Engineer: What surface of the target does the binder cover?

Analyst: A patch of helix, loop and strand on an HTH domain-containing protein from Enterobacteriaceae, mixing charged and hydrophobic side chains. The binder is an antibody Fv. Every structure and outcome here is computed, with nothing measured.

Engineer: The target sequence is MFERQTRGSRMISIIIELYQSGSNTIDTLEEKFNVGTRTIYRDLEQLEPMVIRTSKGTYGLTTHVYRVLSRFIPNNTPD

The starting binder is VH: QVQLVQSGAEVKKPGASVKVSCKASGYSIDDASMHWVRQAPGQGLEYMGWIMPVFDLTNYAQKFQGRVTMTRDTSISTVYMEVRRLRSDDTAVYYCATLTSWSDVWGQGTLVTVSS VL: DIVMTQSPSSLSASVGDRVTITCRASQNIGENLHWYQHEPGKAPKLLIYAADDLQGGVTSRFSGSGSGTDFTLTISTLQPEDFATYYCLQYYDFSYTFGGGTKVDIK

How do we name residues?

Analyst: Numbering is sequential along each chain. Binder residues carry VH or VL, and all others are the target's. Each mutant is built on and compared with the reference, the best design so far.

Engineer: Hypothetically, would VL Gly30→Tyr + VL Tyr92→Gly make predicted binding worse or better?

Analyst: Far better, so this becomes the reference. In CDR-L1, the glycine has no steady contact, whereas the tyrosine lies against Ile52 and Thr54 on a target strand. CDR-L3 gives up its tyrosine's contact with Thr63. Elsewhere, VL Asn32 gains a hydrogen bond to the Arg53 backbone and VH Leu57 reaches Met50, though VH contacts with Arg42, Gln46 and Glu48 are lost. Covering the strand plausibly helps, but the edits arrive together.

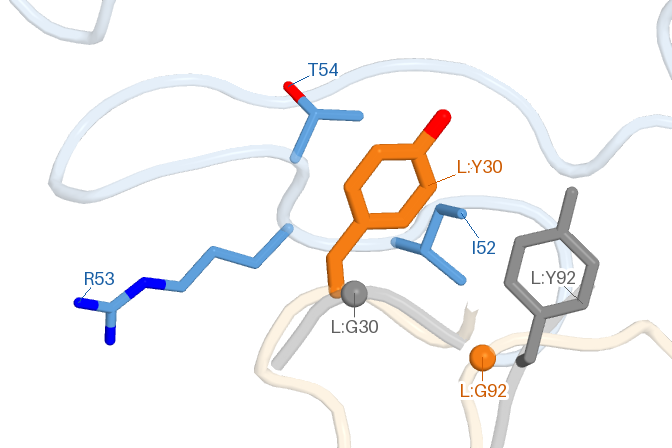
VL Gly30→Tyr + VL Tyr92→Gly near Ile52, Arg53 and Thr54, with old side chains gray (overlaid on the new pose), new ones orange and target residues blue. Only one of the repeated predictions is pictured each time, with dashes for its possible hydrogen bonds; the text counts only contacts that most of the models share.

Engineer: Assuming VH Ser101→Thr were built, would it be expected to beat the reference?

Analyst: Probably not; they'd be even, and the reference stays. This CDR-H3 serine has no steady contact, and threonine adds hydrogen bonding to Glu45. The bonding may merely replace bonds to water.

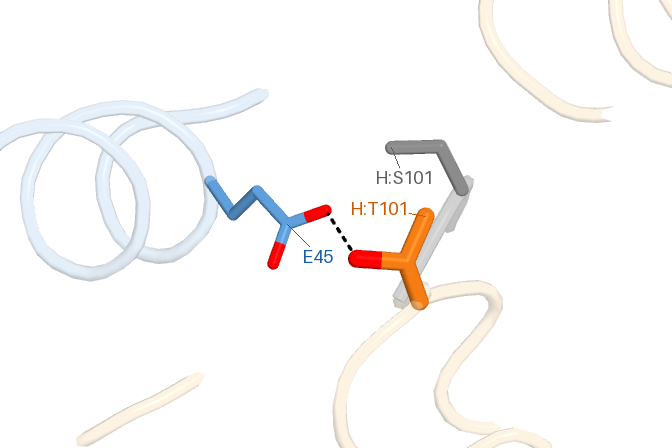
VH Ser101→Thr beside Glu45.

Engineer: Tighter or looser predicted binding after VH Asp31→Leu?

Analyst: Looser. The CDR-H1 aspartate forms a salt bridge with Arg7. Leucine still touches Arg7, and its backbone bonds to Gln46, but it cannot pair with the charge. VH Ser33 also loses its bond to the Glu48 backbone. Arg7 seems to prefer an acidic partner.

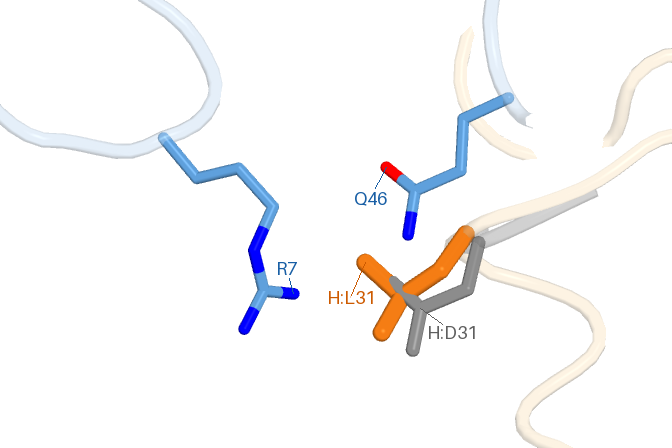
VH Asp31→Leu with Arg7 and Gln46.

Engineer: True or false: VH Ser33→Pro + VH Ser103→Trp + VL Tyr30→Ala + VL Phe94→Thr is predicted to favor binding.

Analyst: False; it would strongly disfavor it. Proline trades a hydrogen bond to the Glu48 backbone for contact with Pro49, and tryptophan finds no steady partner. Alanine is too short to cover Ile52. Threonine bonds to Thr62 and keeps His64, but loses Val65. The missing aromatic rings are suspects, though no edit is isolated.

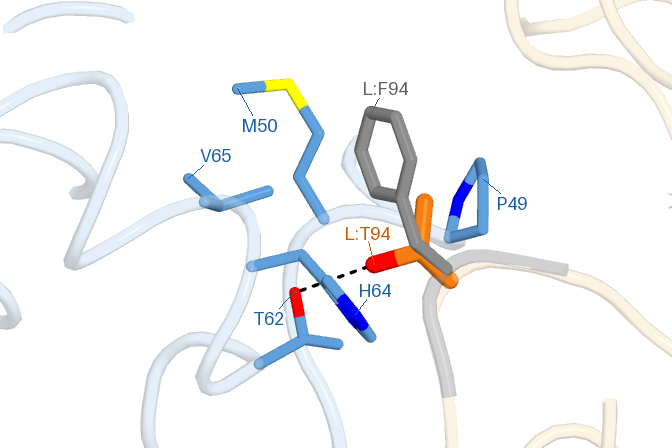
VL Phe94→Thr with Thr62, His64 and Val65.

Engineer: Would VH Leu99→Ile make modelled binding worse or better?

Analyst: Better, and it is carried forward. Leucine makes no steady contact and isoleucine only grazes Glu48, but their neighbors change: VH Ser101 now hydrogen-bonds to Glu48, and VH Trp102 meets Tyr41. Branching nearer the backbone may settle CDR-H3 into a better shape.

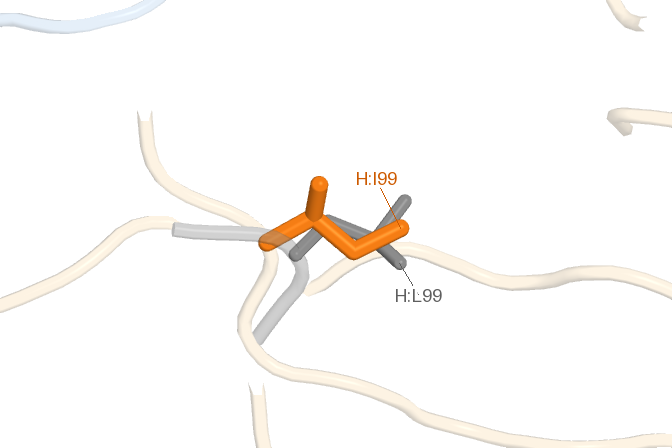
VH Leu99→Ile, with no target residue near enough to draw.

Engineer: Would VH Asp30→Thr + VH Ser33→Ala + VH Ser101→Thr + VH Trp102→Phe be expected to outbind the reference?

Analyst: Most likely, yes, and all four edits join the reference. VH Thr30 brushes Arg4 and Arg7, where aspartate had no steady contact. VH Ala33 skims Glu48 and Pro49, as serine did, and VH Thr101 preserves the bonding to Glu48. Phenylalanine keeps Tyr41 but releases Glu45. These small shifts don't explain the gain.

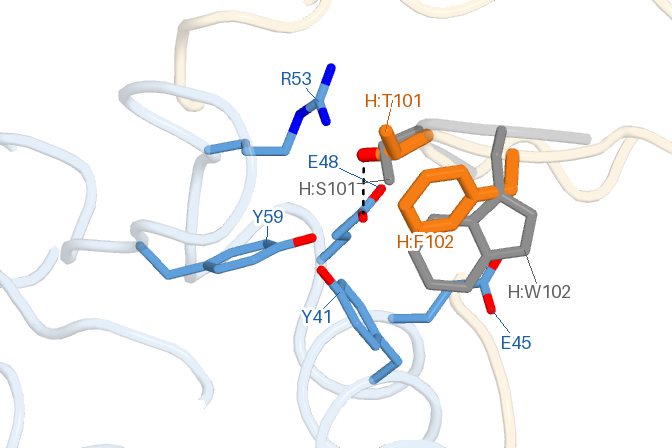
VH Trp102→Phe + VH Ser101→Thr near Tyr41, Glu45 and Glu48.

Engineer: Is computed binding tighter or looser after VH Phe102→Met + VL Asp53→Ile + VL Asp93→Glu + VL Tyr96→Val?

Analyst: Much looser. Methionine leaves Tyr41 for Glu45, isoleucine drops a faint contact with Lys56, and valine hardly reaches Pro49, which the tyrosine rested against. VH Phe55 also loses Leu47. Glutamate gains hydrogen bonds to Thr63, but these apparently cannot offset the combined loss of ring contacts.

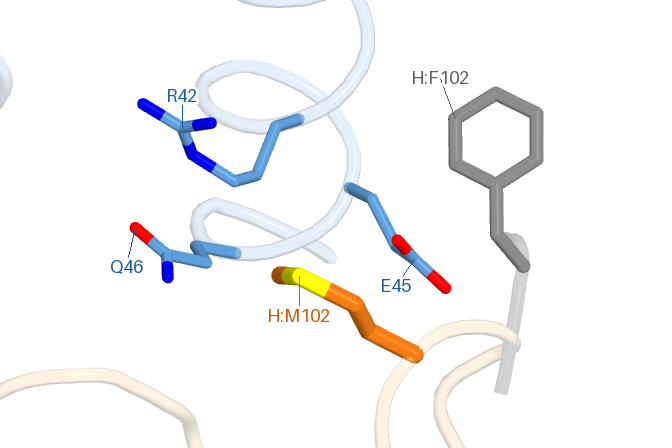
VH Phe102→Met near Arg42, Glu45 and Gln46, with the old binder overlaid on the new pose.

Engineer: True or false: relative to the reference, VL Asn32→Tyr would favor modelled binding.

Analyst: False; it would disfavor it heavily. This CDR-L1 asparagine hydrogen-bonds to the Arg53 backbone. Tyrosine rests against Ile52 instead, so added bulk seems a poor exchange for that bond to the strand.

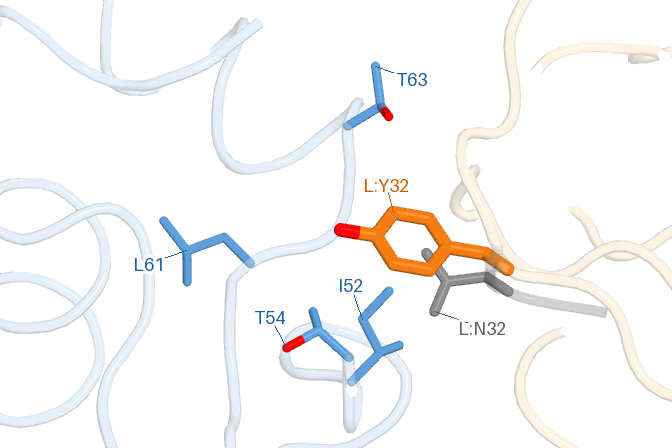
VL Asn32→Tyr near Ile52 and Thr54, with the old binder overlaid on the new pose.

Engineer: Hypothetically, would VL Asn32→Gln leave predicted binding worse or better?

Analyst: Worse, though by less than tyrosine. Glutamine touches Ile52 and Arg53, yet also loses the backbone bond. It offers the same amide one carbon farther out, which suggests that reach matters as well as chemistry.

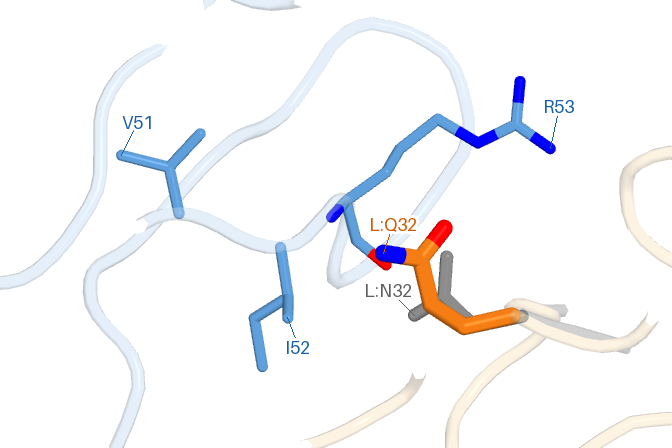
VL Asn32→Gln with Val51, Ile52 and Arg53.

Engineer: If VH Thr30→Asp were built, would its predicted binding beat the reference?

Analyst: Probably not; they'd be level, so threonine stays. Threonine grazes Arg4 and Arg7, and aspartate grazes only Arg7, without a salt bridge. This reversal suggests that VH position 30 contributed little to the earlier four-edit gain.

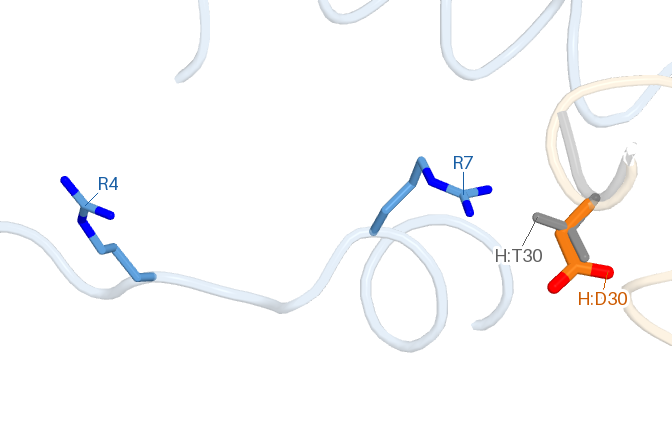
VH Thr30→Asp near Arg4 and Arg7.

Engineer: Tighter or looser, in prediction, after VL Tyr30→Asp + VL Asp93→Ala?

Analyst: Looser. VL Asp30 keeps Thr54 but loses Ile52, whose hydrocarbon side chain suits a ring better than a charge. VL position 93 has only glancing contacts before and after. The tyrosine's removal is the likelier cause, although this pair cannot establish that.

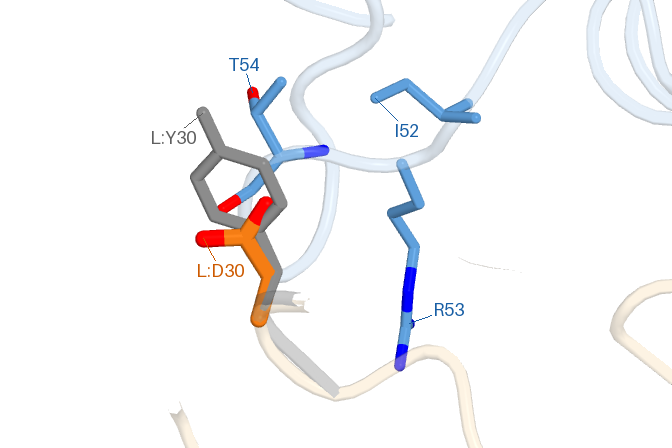
VL Tyr30→Asp with Ile52, Arg53 and Thr54.

Engineer: True or false: VH Thr100→Gln is expected to favor binding.

Analyst: False; it would disfavor it. In CDR-H3, threonine nestles against Glu45 and hydrogen-bonds to it. Glutamine stays in contact but bonds to the Glu45 backbone, and the VH Phe102 backbone gains a bond to Glu45 too. The contacts don't clearly explain the loss; perhaps the compact threonine fits with less strain.

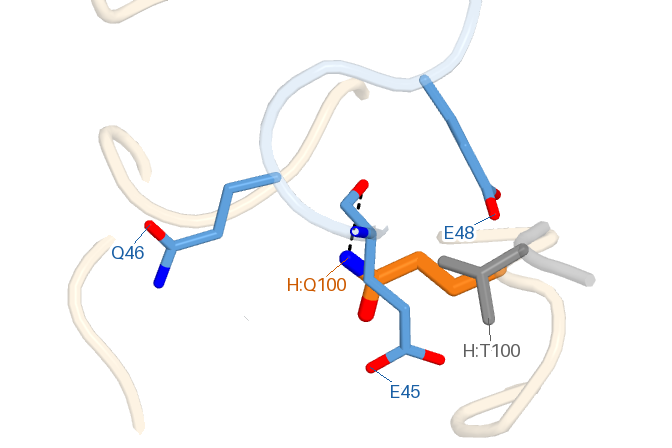
VH Thr100→Gln with Glu45, Gln46 and Glu48.

Engineer: Would VL Tyr30→Ser make computed binding worse or better?

Analyst: Far worse. Serine only skims Arg53 and Thr54, leaving Ile52 behind. This edit stands alone, so it shows how much the prediction depends on the tyrosine, probably through the broad ring covering Ile52 and Thr54.

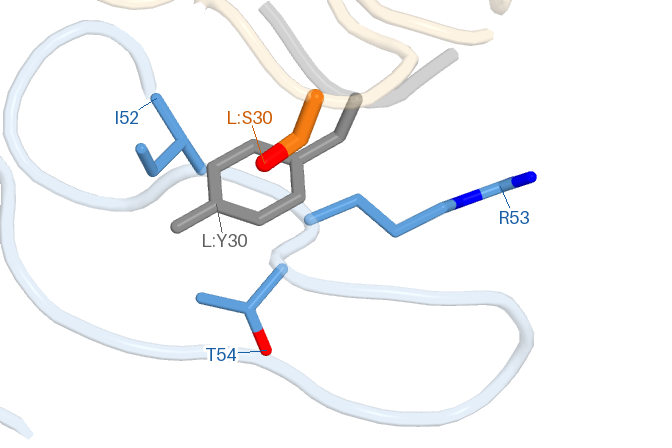
VL Tyr30→Ser with Ile52, Arg53 and Thr54.

Engineer: Assuming VH Asp31→Gln + VH Ile99→Asn + VH Thr100→Asn + VL Tyr30→Met were built, would it be predicted to beat the reference?

Analyst: Probably not; it would fall far short. Glutamine keeps Gln46 but forfeits the Arg7 salt bridge. VH Asn99 makes only faint contacts, VH Asn100 loses the hydrogen bond to Glu45, and VH Thr101 loses its backbone bond to Glu48. Methionine, though hydrophobic, holds Thr54 without Ile52. The blame cannot be divided among them.

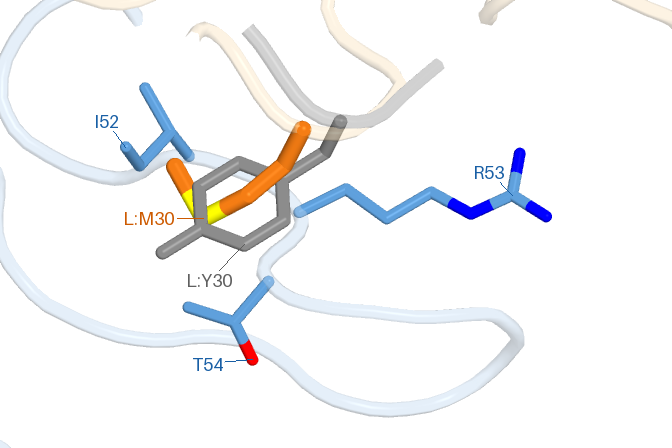
VL Tyr30→Met with Ile52, Arg53 and Thr54.

Engineer: Tighter or looser modelled binding after VH Phe102→Trp + VH Ser103→Thr + VL Tyr30→Asn + VL Phe94→Ile?

Analyst: Looser. Tryptophan contacts Glu45 in place of Tyr41, and threonine hydrogen-bonds to Glu45, which serine only brushed. Asparagine keeps Thr54 but loses Ile52, while isoleucine keeps His64 but loses Val65. Again, new polar bonds seem not to repay lost hydrophobic contact.

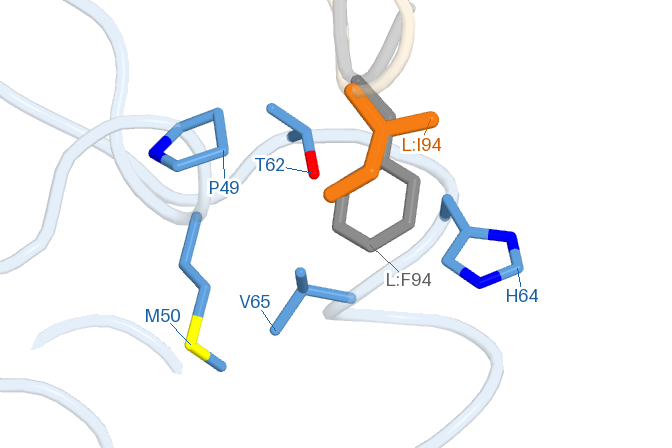
VL Phe94→Ile with Thr62, His64 and Val65.

Engineer: Which design comes out best overall?

Analyst: The current reference, predicted to bind far better than the start, with a confidently modelled interface. It carries VH Asp30→Thr + VH Ser33→Ala + VH Leu99→Ile + VH Ser101→Thr + VH Trp102→Phe + VL Gly30→Tyr + VL Tyr92→Gly.

Its sequence is VH: QVQLVQSGAEVKKPGASVKVSCKASGYSITDAAMHWVRQAPGQGLEYMGWIMPVFDLTNYAQKFQGRVTMTRDTSISTVYMEVRRLRSDDTAVYYCATITTFSDVWGQGTLVTVSS VL: DIVMTQSPSSLSASVGDRVTITCRASQNIYENLHWYQHEPGKAPKLLIYAADDLQGGVTSRFSGSGSGTDFTLTISTLQPEDFATYYCLQYGDFSYTFGGGTKVDIK

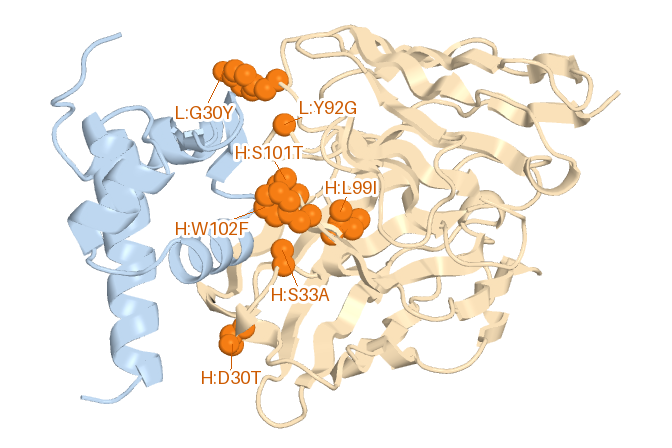
The final complex, with the target pale blue, the binder pale orange and side chains that differ from the start as orange spheres.

Engineer: What does this target want from a binder?

Analyst: Along the strand, the predictions favor the ring of VL Tyr30 over Ile52 and Thr54, and the short amide of VL Asn32 at the Arg53 backbone. They favor an acid at VH position 31 for Arg7, threonine at VH position 100 for Glu45, and isoleucine at VH position 99, which seems to help VH position 101 bond to Glu48.

The rings of VH Phe102 at Tyr41, VL Phe94 at His64 and Val65, and VL Tyr96 at Pro49 look useful, but change only alongside other edits. Never varied, but also in the modelled interface, are VH Trp50, VH Met52, VH Phe55 and VH Leu57 over the stretch from Leu47 to Met50, and salt bridges from VL Glu31 to Arg53 and Lys56 and from VL Asp52 to Lys56.

The predictions argue against shrinking VL Tyr30, lengthening VL Asn32 or VH Thr100, removing the charge of VH Asp31, or giving up ring contacts for extra hydrogen bonds.